Designing an antibody Fv against cytochrome c-554

The target is cytochrome c-554 from Methylosinus trichosporium: AGDPAAGEKVFNKCKACHQVGETAKNAVAPELNGIDGRKSASAEGYNYSEPFKALGITWDEAQFKEFIKNPKAKVPGTKMIFPGLSSENDQANVWAYLSQFGADGKKK

The starting Fv, with its heavy chain (HC) and light chain (LC) each numbered sequentially, is: VH: QVQLVQSGAEVKKPGASVKVSCKASGYTITRYLMNWVRQAPGQGLEWMGWINPGSGVTDYAQKVQGRVTMTADTSTSTAYMDLRSLRSDDTAVYYCARNLYSGDQLGEPVWGQGTTVTVSS VL: DIVMTQTPLSLSVTPGQPASISCKSSQSLLYSNGDSYLYWYLQKPGQPPQLLIYEVSERDSGVPDRFSGSGSGTDFTLKISRVEAEDVGIYYCMQEDYFRWTFGQGTKVEIK

A model of the two together, with the target as the first chain:
């Protein structure tokens, strides 16, 4: 199981584009509140690319880890500029961090 | 059409500050990171940092850390770069440059026209 | 920070002849997603830089096909198959690593 505190440090790699918490907004990329159990491409008001709209999944730990390890394998055609996380510990840790936030941005 | 239009040339004395503006048009400024790059006379390009205009998050190059503040005003679609404690080796043309990518989409490369900042006593 | 080293720093080319510019990074740019975020720019006199190539080998829209990029790992190359007068300027490679940029020193290309 992942460590949320370590995951917060891993999330620093995501902060260029993504936000979580009560003040999170869509900007360069969609906010990630409530990601555990959220349908892909469903952040309200964000204009997703066509490949992402076509993905059609519900995010869980397994889907998330597969995505951040190799975004292009999971979402062919994505241009998300993210080198990928090959460390399984980093993957688990950042998921543990993100999964703490509900849709309203409050920690569960 | 996508454009970045920068403020005009500045002449400053050592120790002063300069604030360069970069007004975006033709797209939503919050959709892309905004970079700042400078070029001293006869020299190469030097990255200074970026700002996420939507969140206010920044990351600065080590050489300017502590002297630079990047901000954005989304209501006017304008990014700003404020450089303090100016030295003669800060004399350069300063560019704003939009990141090529937005989220998971490829955009287009856009650079401002450049702002000449001259620091001399 | 990742250091980008270009060679040569200056190049004088007869019109219509090929030119080649090398760019080496201080560490591998091959990421686990299979990508390298390596760019080539041309800066003509008095102008801001203009993008030629992104992701090692992808030409930006409107860039003539006489420009090609290649390479992997730490070694990257920009080739101009037939240099024209409008290609004069300073060429920069640039890498992007978690949104941090570093540029090579530049290669000045002149017509002889």
């Amino acid at each position: 199981a992942g460590d949320p505190a370590a995951g917060e440090k891993v999330f620093n790699k995501c902060k260029a584009c993504h936000q979580v918490g009560e003040t999170a907004k869509n900007a360069v990329a969609p906010e990630l509140n409530g990601i555990d159990g959220r349908k892909s491409a469903s952040a309200e008001g964000y204009n997703y690319s066509e490949p992402f709209k076509a993905l059609g999944i519900t995010w869980d730990e397994a889907q998330f880890k597969e995505f951040i390890k190799n975004p292009k394998a999971k979402v062919p055609g994505t241009k998300m500029i993210f080198p990928g996380l090959s460390s399984e510990n980093d993957q688990a840790n950042v998921w543990a961090y993100l999964s703490q936030f509900g849709a309203d941005g409050k920690k569960k | 059409q996508v454009q970045l239009v920068q403020s005009g040339a500045e002449v400053k004395k050592p120790g002063a500050s300069v604030k360069v503006s970069c007004k975006a048009s033709g797209y939503t400024i919050t959709r892309y990171l905004m970079n700042w790059v400078r070029q001293a006379p006869g020299q190469g390009l030097e990255w200074m940092g970026w700002i996420n205009p939507g969140s206010g998050v920044t990351d600065y190059a080590q050489k300017v850390q502590g002297r630079v503040t990047m901000t954005a005003d989304t209501s006017t679609s304008t990014a700003y770069m404020d450089l303090r404690s100016l030295r003669s080796d800060d004399t350069a043309v300063y560019y704003c440059a939009r990141n090529l990518y937005s989220g998971d989409q490829l955009g287009e490369p856009v650079w401002g026209q450049g702002t000449t900042v001259t620091v001399s006593s | 920070d990742i250091v980008m080293t270009q060679t040569p720093l200056s190049l004088s080319v007869t019109p219509g002849q090929p030119a080649s510019i090398s760019c080496k990074s201080s560490q591998s740019l091959l990421y686990s997603n299979g990508d390298s975020y390596l760019y080539w720019y041309l800066q003509k006199p008095g102008q801001p830089p203009q993008l030629l190539i992104y992701e090692v080998s992808e030409r930006d829209s409107g860039v003539p096909d006489r420009f090609s990029g290649s390479g992997s790992g730490t070694d990257f190359t920009l080739k101009i198959s037939r240099v024209e007068a409008e290609d004069v300027g300073i060429y920069y490679c640039m890498q992007e690593d978690y949104f941090r940029w570093t540029f090579g020193q530049g290669t000045k290309v002149e017509i002889k």

Nothing here is measured in an experiment; all structures and binding effects are computational predictions.

Does HC T30V favour or disfavour binding to the target? It is predicted to do neither, so the starting design stays. HC Thr30 makes a backbone-to-backbone hydrogen bond with target Val28, and valine keeps it. Swapping a hydroxyl for a methyl probably matters little because that bond uses no side-chain atoms.

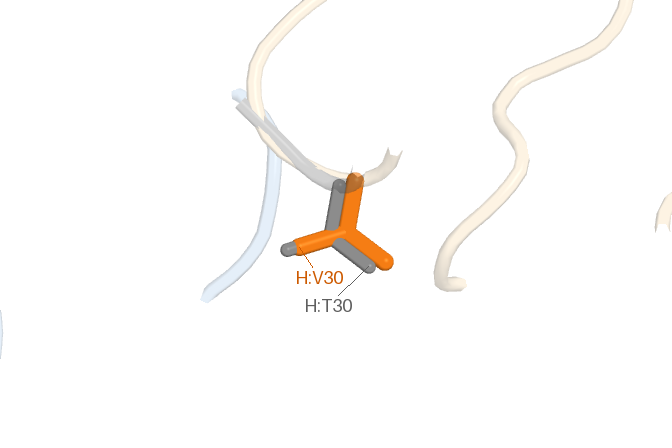
HC T30V is shown with the old side chain gray and the new one orange; target residues, blue in close-ups, are too distant to appear here. Throughout, dashed lines are the polar contacts of just the one model drawn; the text counts only contacts that most of the models share.

Should we keep or toss HC Y32F + HC D104Y + LC Y31T? Toss it; predicted binding worsens. Beforehand, HC Tyr32 grazes target Val28, LC Tyr31 rests on target Pro83, and HC Asp104 hydrogen-bonds to target Ser49 and the Lys79 backbone while lying against Phe52 and Met80. The variant cannot be placed reliably on the target. A bulky ring may not fit where the aspartate sits, but any of the edits could be responsible.

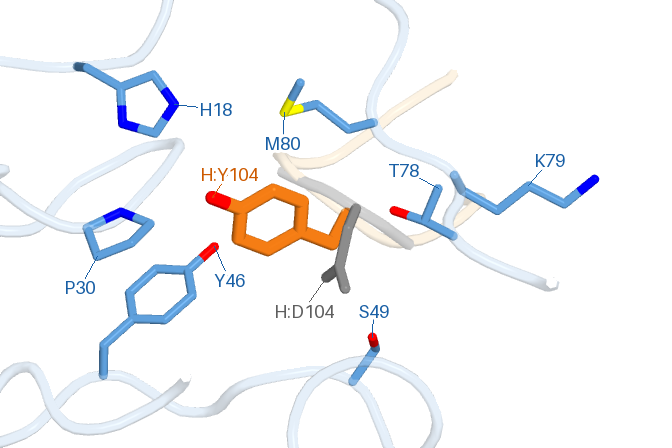
HC D104Y is shown among target residues including Tyr46, Ser49, Lys79 and Met80.

Does the HC T30I + HC N99L + LC Y98F variant bind less or more avidly than the starting design? More avidly, by prediction, and it becomes the best design so far. HC Ile30 keeps the backbone bond to target Val28, and LC Phe98 lies against target Lys13, Phe82 and Pro83 just as tyrosine does. HC position 99 has no lasting target contact with either side chain, while HC Tyr101 loses touch with target Lys79. These contacts neither explain the gain nor single out an edit.

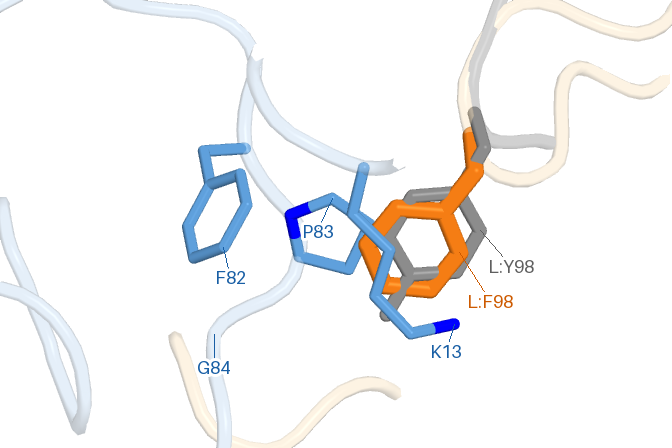
LC Y98F is shown with target Lys13, Phe82, Pro83 and Gly84.

Does HC L106W reduce affinity for the target? Yes, predicted affinity decreases, so leucine stays. HC Leu106, in CDR-H3, leans on target Lys79; tryptophan also reaches target Ile81 and hydrogen-bonds to the Lys79 backbone. However, the bonds of HC Asp104 rearrange, HC Gln105 loses its packing against target Ser49, and LC Asp35 loses its packing against target Lys72. The large ring may gain its contacts at the expense of other residues.

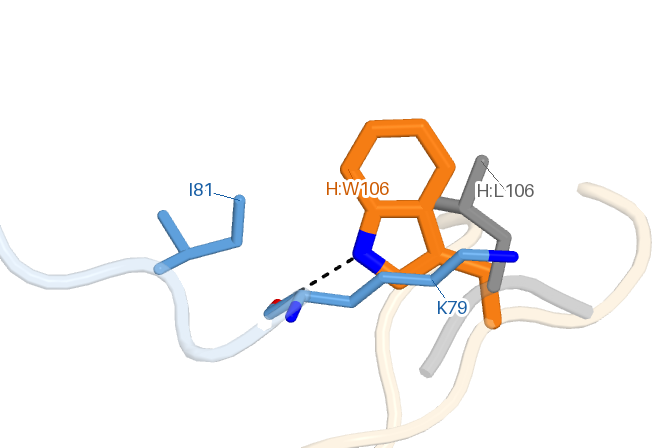
HC L106W is shown with target Lys79 and Ile81.

Is HC I30V favourable or unfavourable for binding? Neither, in the prediction, and isoleucine is retained. The backbone bond to target Val28 survives again, although LC Glu96 slips away from target Ile81. Valine now matches both threonine and isoleucine, which suggests that any of these beta-branched residues can present the backbone adequately.

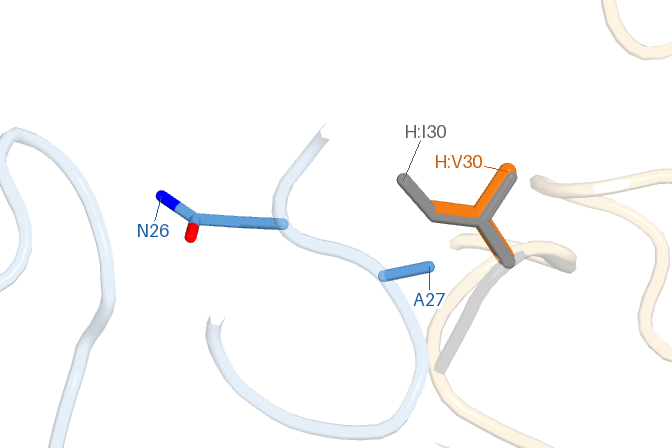
HC I30V is shown with target Asn26 and Ala27.

LC E96V: keep or toss, binding-wise? Either would do, as predicted binding is about the same, and glutamate stays. Both side chains touch target Ile81 from CDR-L3, so the charge seems unnecessary for that contact. Elsewhere, HC Leu33 gains contact with target Val28, while LC Ser32 gives up bonds to the target backbone at Lys69 and Pro83.

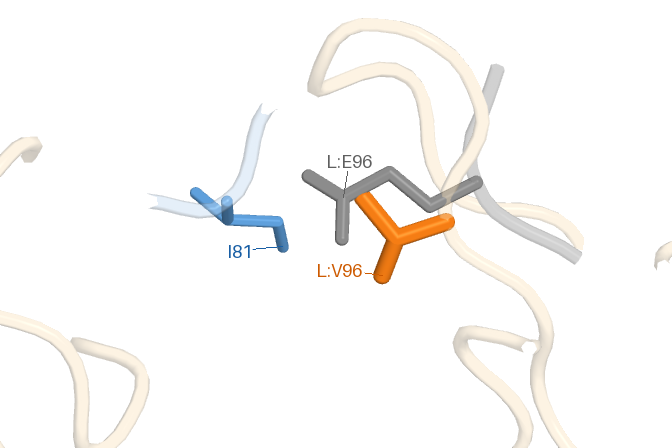
LC E96V is shown with target Ile81.

Would you expect the LC F98Y variant to bind less or more avidly than the best design so far? It is modelled to bind about equally, so phenylalanine remains. The ring still meets target Lys13, Phe82 and Pro83, and tyrosine adds a hydrogen bond to the target Gly84 backbone. Meanwhile, HC Arg31 loses packing with target Tyr46, as does LC Glu96 with target Ile81. An added hydrogen bond need not bring a net gain.

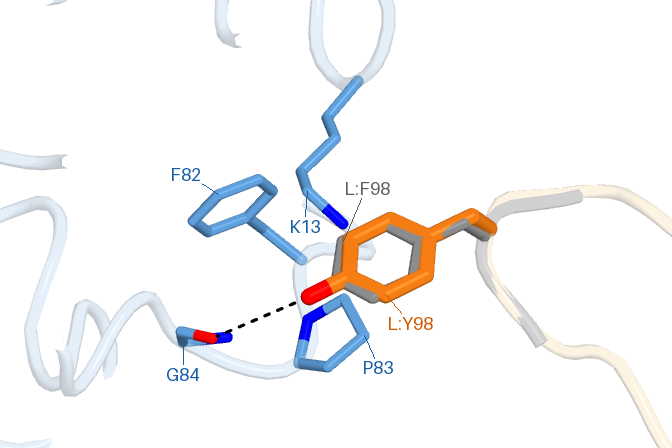
LC F98Y is shown with target Lys13, Phe82, Pro83 and Gly84.

Does HC V57Q lower the binder's affinity? Yes, computed affinity falls, and the edit is dropped. HC Val57, in CDR-H2, sits against target Lys15, which glutamine only brushes. A compact nonpolar group may suit the lysine's hydrocarbon stem better than a flexible amide does. Contacts from LC Ser32, LC Glu96 and LC Phe98 to target Lys69, Ile81 and Phe82, respectively, also disappear.

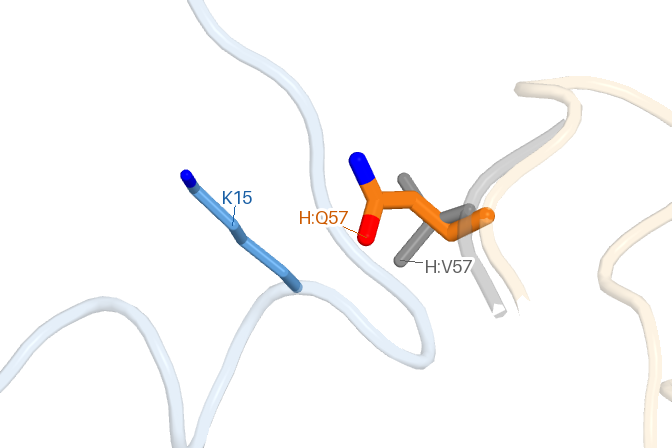
HC V57Q is shown with target Lys15.

Does HC L33K + HC Y101F + LC E55Y favour or disfavour binding? It strongly disfavours predicted binding and is discarded. Before the edits, HC Leu33 touches target Ala16, HC Tyr101 lies against target Ile81, and LC Glu55 forms a salt bridge with target Lys72. No trustworthy arrangement of the new complex emerges. Placing a charge at a nonpolar contact and removing a salt bridge are both plausible costs, but this trial cannot separate them.

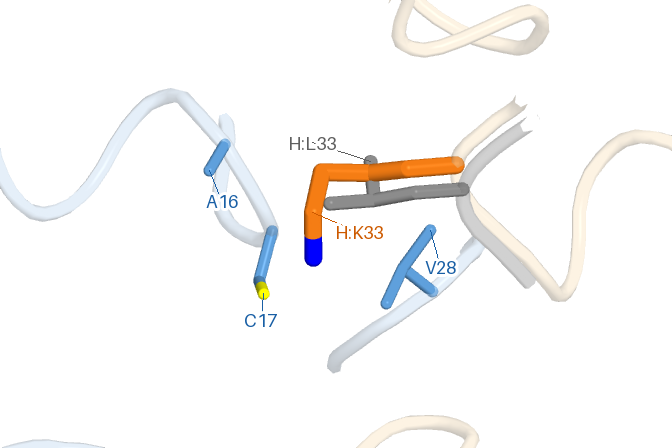
HC L33K is shown with target Ala16, Cys17 and Val28.

Is HC L33F + HC N52D + LC N33Y one to keep or to toss? Toss it; modelled binding weakens. HC Phe33 extends beyond target Ala16 to Cys17 and Val28, but HC Asp52 loses the asparagine's hydrogen bond to the target Ala16 backbone, perhaps because aspartate lacks a side-chain donor. LC Tyr33 trades bonds to target Phe82 and Pro83 for bonds to the Lys69 and Asn70 backbone and contact with Pro71. The lost bonds may outweigh the gains, though no edit is isolated here.

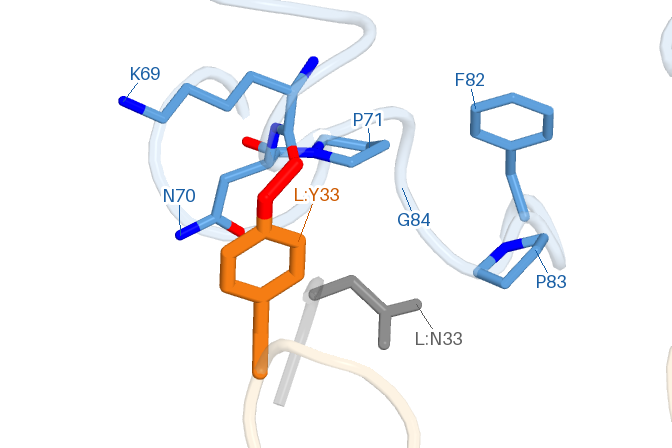
LC N33Y is shown among target residues including Lys69, Asn70, Pro71, Phe82 and Pro83.

With HC Y32F alone, does the Fv bind less or more avidly? Less avidly, according to the prediction, so tyrosine stays. Either ring only skims target Val28 from CDR-H1, and the contact that is lost lies elsewhere, between LC Glu96 and target Ile81. That loss also occurs in neutral trials, so the contacts do not explain why the hydroxyl matters.

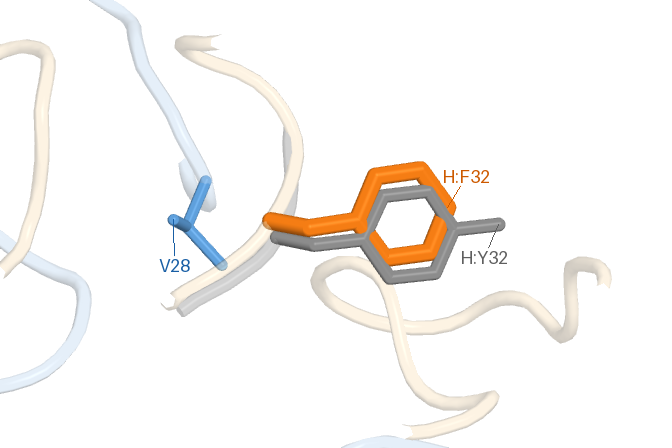
HC Y32F is shown with target Val28.

Does LC Y37W reduce affinity for the target? No, predicted affinity increases, and this becomes the best design so far. LC Tyr37, in CDR-L1, covers target Ile81 and Pro83, and tryptophan takes in Phe82 as well. Its broader ring probably fits this hydrophobic stretch more fully. HC Tyr101 also regains target Lys79, and the improvement comes even though LC Ser32 loses its hydrogen bonds to target Lys69 and Pro83.

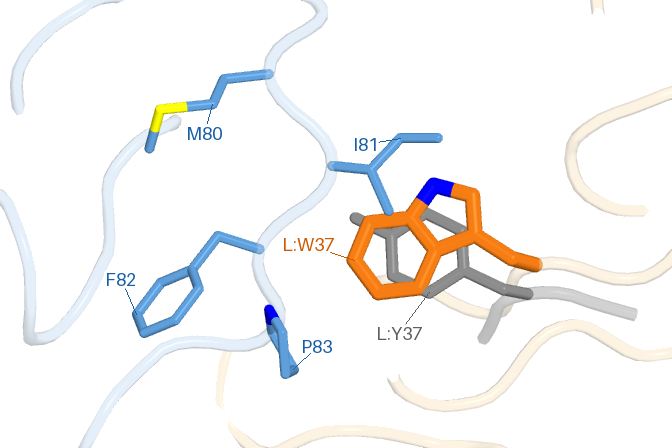
LC Y37W is shown with target Met80, Ile81, Phe82 and Pro83.

With LC Trp37 in place, does LC F98Y favour or disfavour binding? Again it is predicted to do neither, and phenylalanine stays. Both rings now rest against target Lys13 and Pro83. HC Gly54 and LC Asn33 gain backbone hydrogen bonds, with target Lys25 and Pro83 respectively, while HC Leu33 leaves target Ala16. The hydroxyl appears dispensable in both settings.

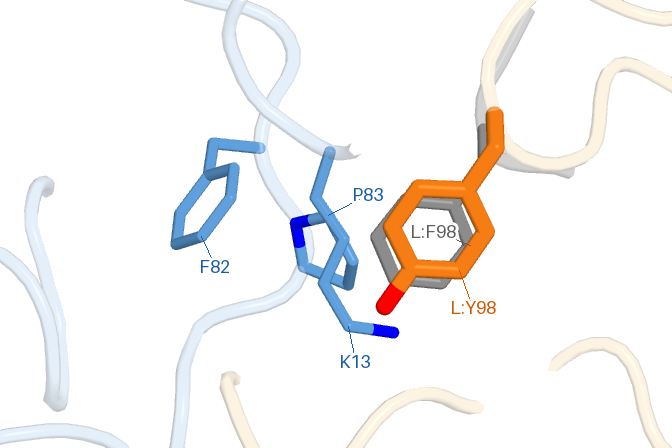
LC F98Y is shown with target Lys13, Phe82 and Pro83.

HC L33F on its own: keep or toss? Either, since computed binding hardly moves; leucine is retained. Phenylalanine adds target Cys17 and Val28 to the Ala16 contact, but HC Gly103 loses its backbone bond to target Val28, among other shifts that may cancel out. This suggests that the earlier setback involving HC L33F comes from its companion edits or from the combination, although the surrounding design now differs.

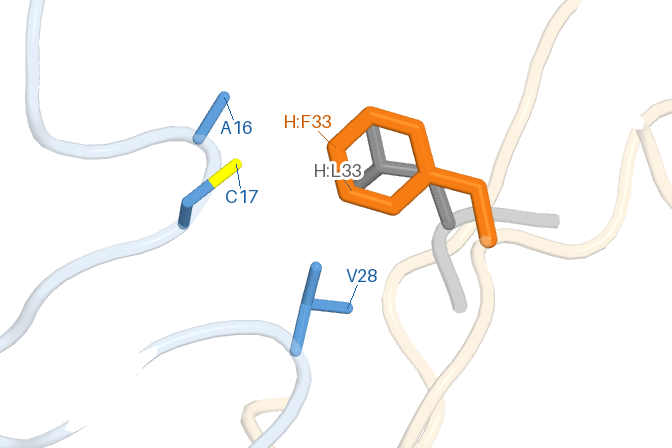
HC L33F is shown with target Ala16, Cys17 and Val28.

Does the HC S55L variant bind less or more avidly than the best design so far? About equally avidly, by prediction, so serine remains. HC Ser55, in CDR-H2, touches target Gln19, and the longer leucine also reaches Lys25 and Ala27. Some hydrogen bonds appear elsewhere, but HC Ile30, HC Leu33 and HC Gly103 lose contacts with target Ala27, Ala16 and Val28, respectively. The extra bulk seems only to redistribute contact.

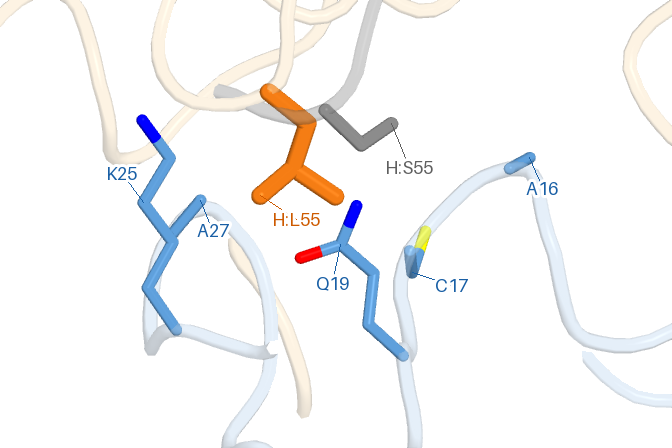
HC S55L is shown among target residues including Gln19, Lys25 and Ala27.

Does HC R31W lower the binder's affinity? No, modelled affinity rises, and the edit is carried forward. HC Arg31, in CDR-H1, hydrogen-bonds to target Tyr46 and lies against it. Tryptophan gives up the bond but spreads across target Asn26, Ala27 and Tyr46, so a broad, rigid ring may suit these loops better than a flexible charged chain. HC Asp104 gains contact with target Met80 and LC Phe98 with target Phe82, while LC Glu55 loses its salt bridge to target Lys72.

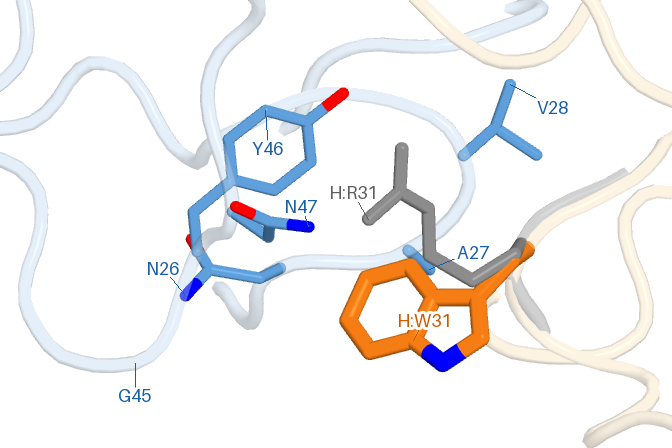
HC R31W is shown among target residues including Asn26, Ala27 and Tyr46.

Is HC W50L favourable or unfavourable for binding? Unfavourable, in the prediction, so tryptophan stays. HC Trp50, in CDR-H2, presses against target Ala16, whereas leucine makes no persistent contact with the target. HC Leu33 also shifts from target Ala16 to Val28. The smaller side chain probably leaves the alanine poorly covered, despite renewed LC contacts with target Lys72 and Ile81.

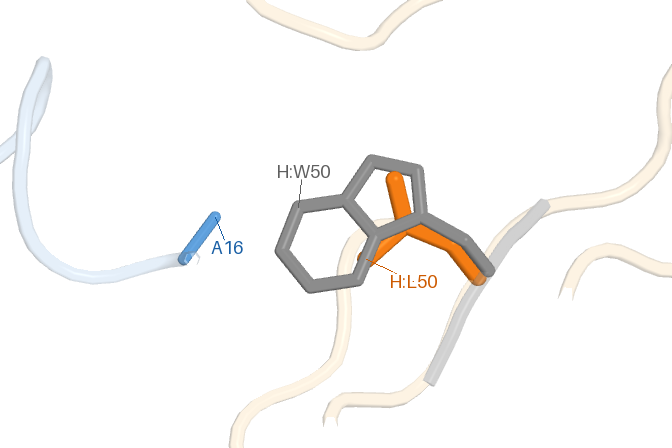
HC W50L is shown with target Ala16.

The best design overall carries HC T30I + HC R31W + HC N99L + LC Y37W + LC Y98F. It is predicted to bind far better than the starting design, with moderate confidence in the modelled interface. Its sequence is: VH: QVQLVQSGAEVKKPGASVKVSCKASGYTIIWYLMNWVRQAPGQGLEWMGWINPGSGVTDYAQKVQGRVTMTADTSTSTAYMDLRSLRSDDTAVYYCARLLYSGDQLGEPVWGQGTTVTVSS VL: DIVMTQTPLSLSVTPGQPASISCKSSQSLLYSNGDSWLYWYLQKPGQPPQLLIYEVSERDSGVPDRFSGSGSGTDFTLKISRVEAEDVGIYYCMQEDFFRWTFGQGTKVEIK

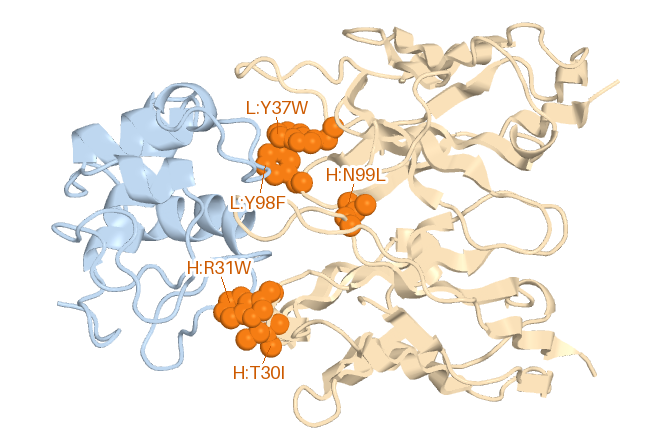
The final complex is shown with the target pale blue, the binder pale orange and the side chains that differ from the start as orange spheres.

What, then, does this target want from a binder? The predictions favour broad aromatic side chains at particular sites: LC Trp37 over target Ile81, Phe82 and Pro83, HC Trp31 across target Asn26, Ala27 and Tyr46, and HC Trp50 on target Ala16. They also prefer nonpolar HC Val57 to glutamine and HC Tyr32 to phenylalanine. HC position 30 accepts threonine, valine or isoleucine, and LC position 98 accepts phenylalanine or tyrosine. That tolerance hints at a role for HC Leu99, which is never tested alone.

Polar contacts complete the favoured interface. HC Asn52 and LC Asn33 bond to the target backbone at Ala16 and Phe82, HC Asp104 bonds to target Ser49 and Lys79, and the acidic LC Asp35 and LC Glu55 pair with target Lys72 and Lys79. Keeping these is prudent, though any replacements are tried only in combinations. The predictions argue against tryptophan at HC position 106 and leucine at HC position 50, and they do not reward bulk that merely moves contacts around, as at HC positions 33 and 55.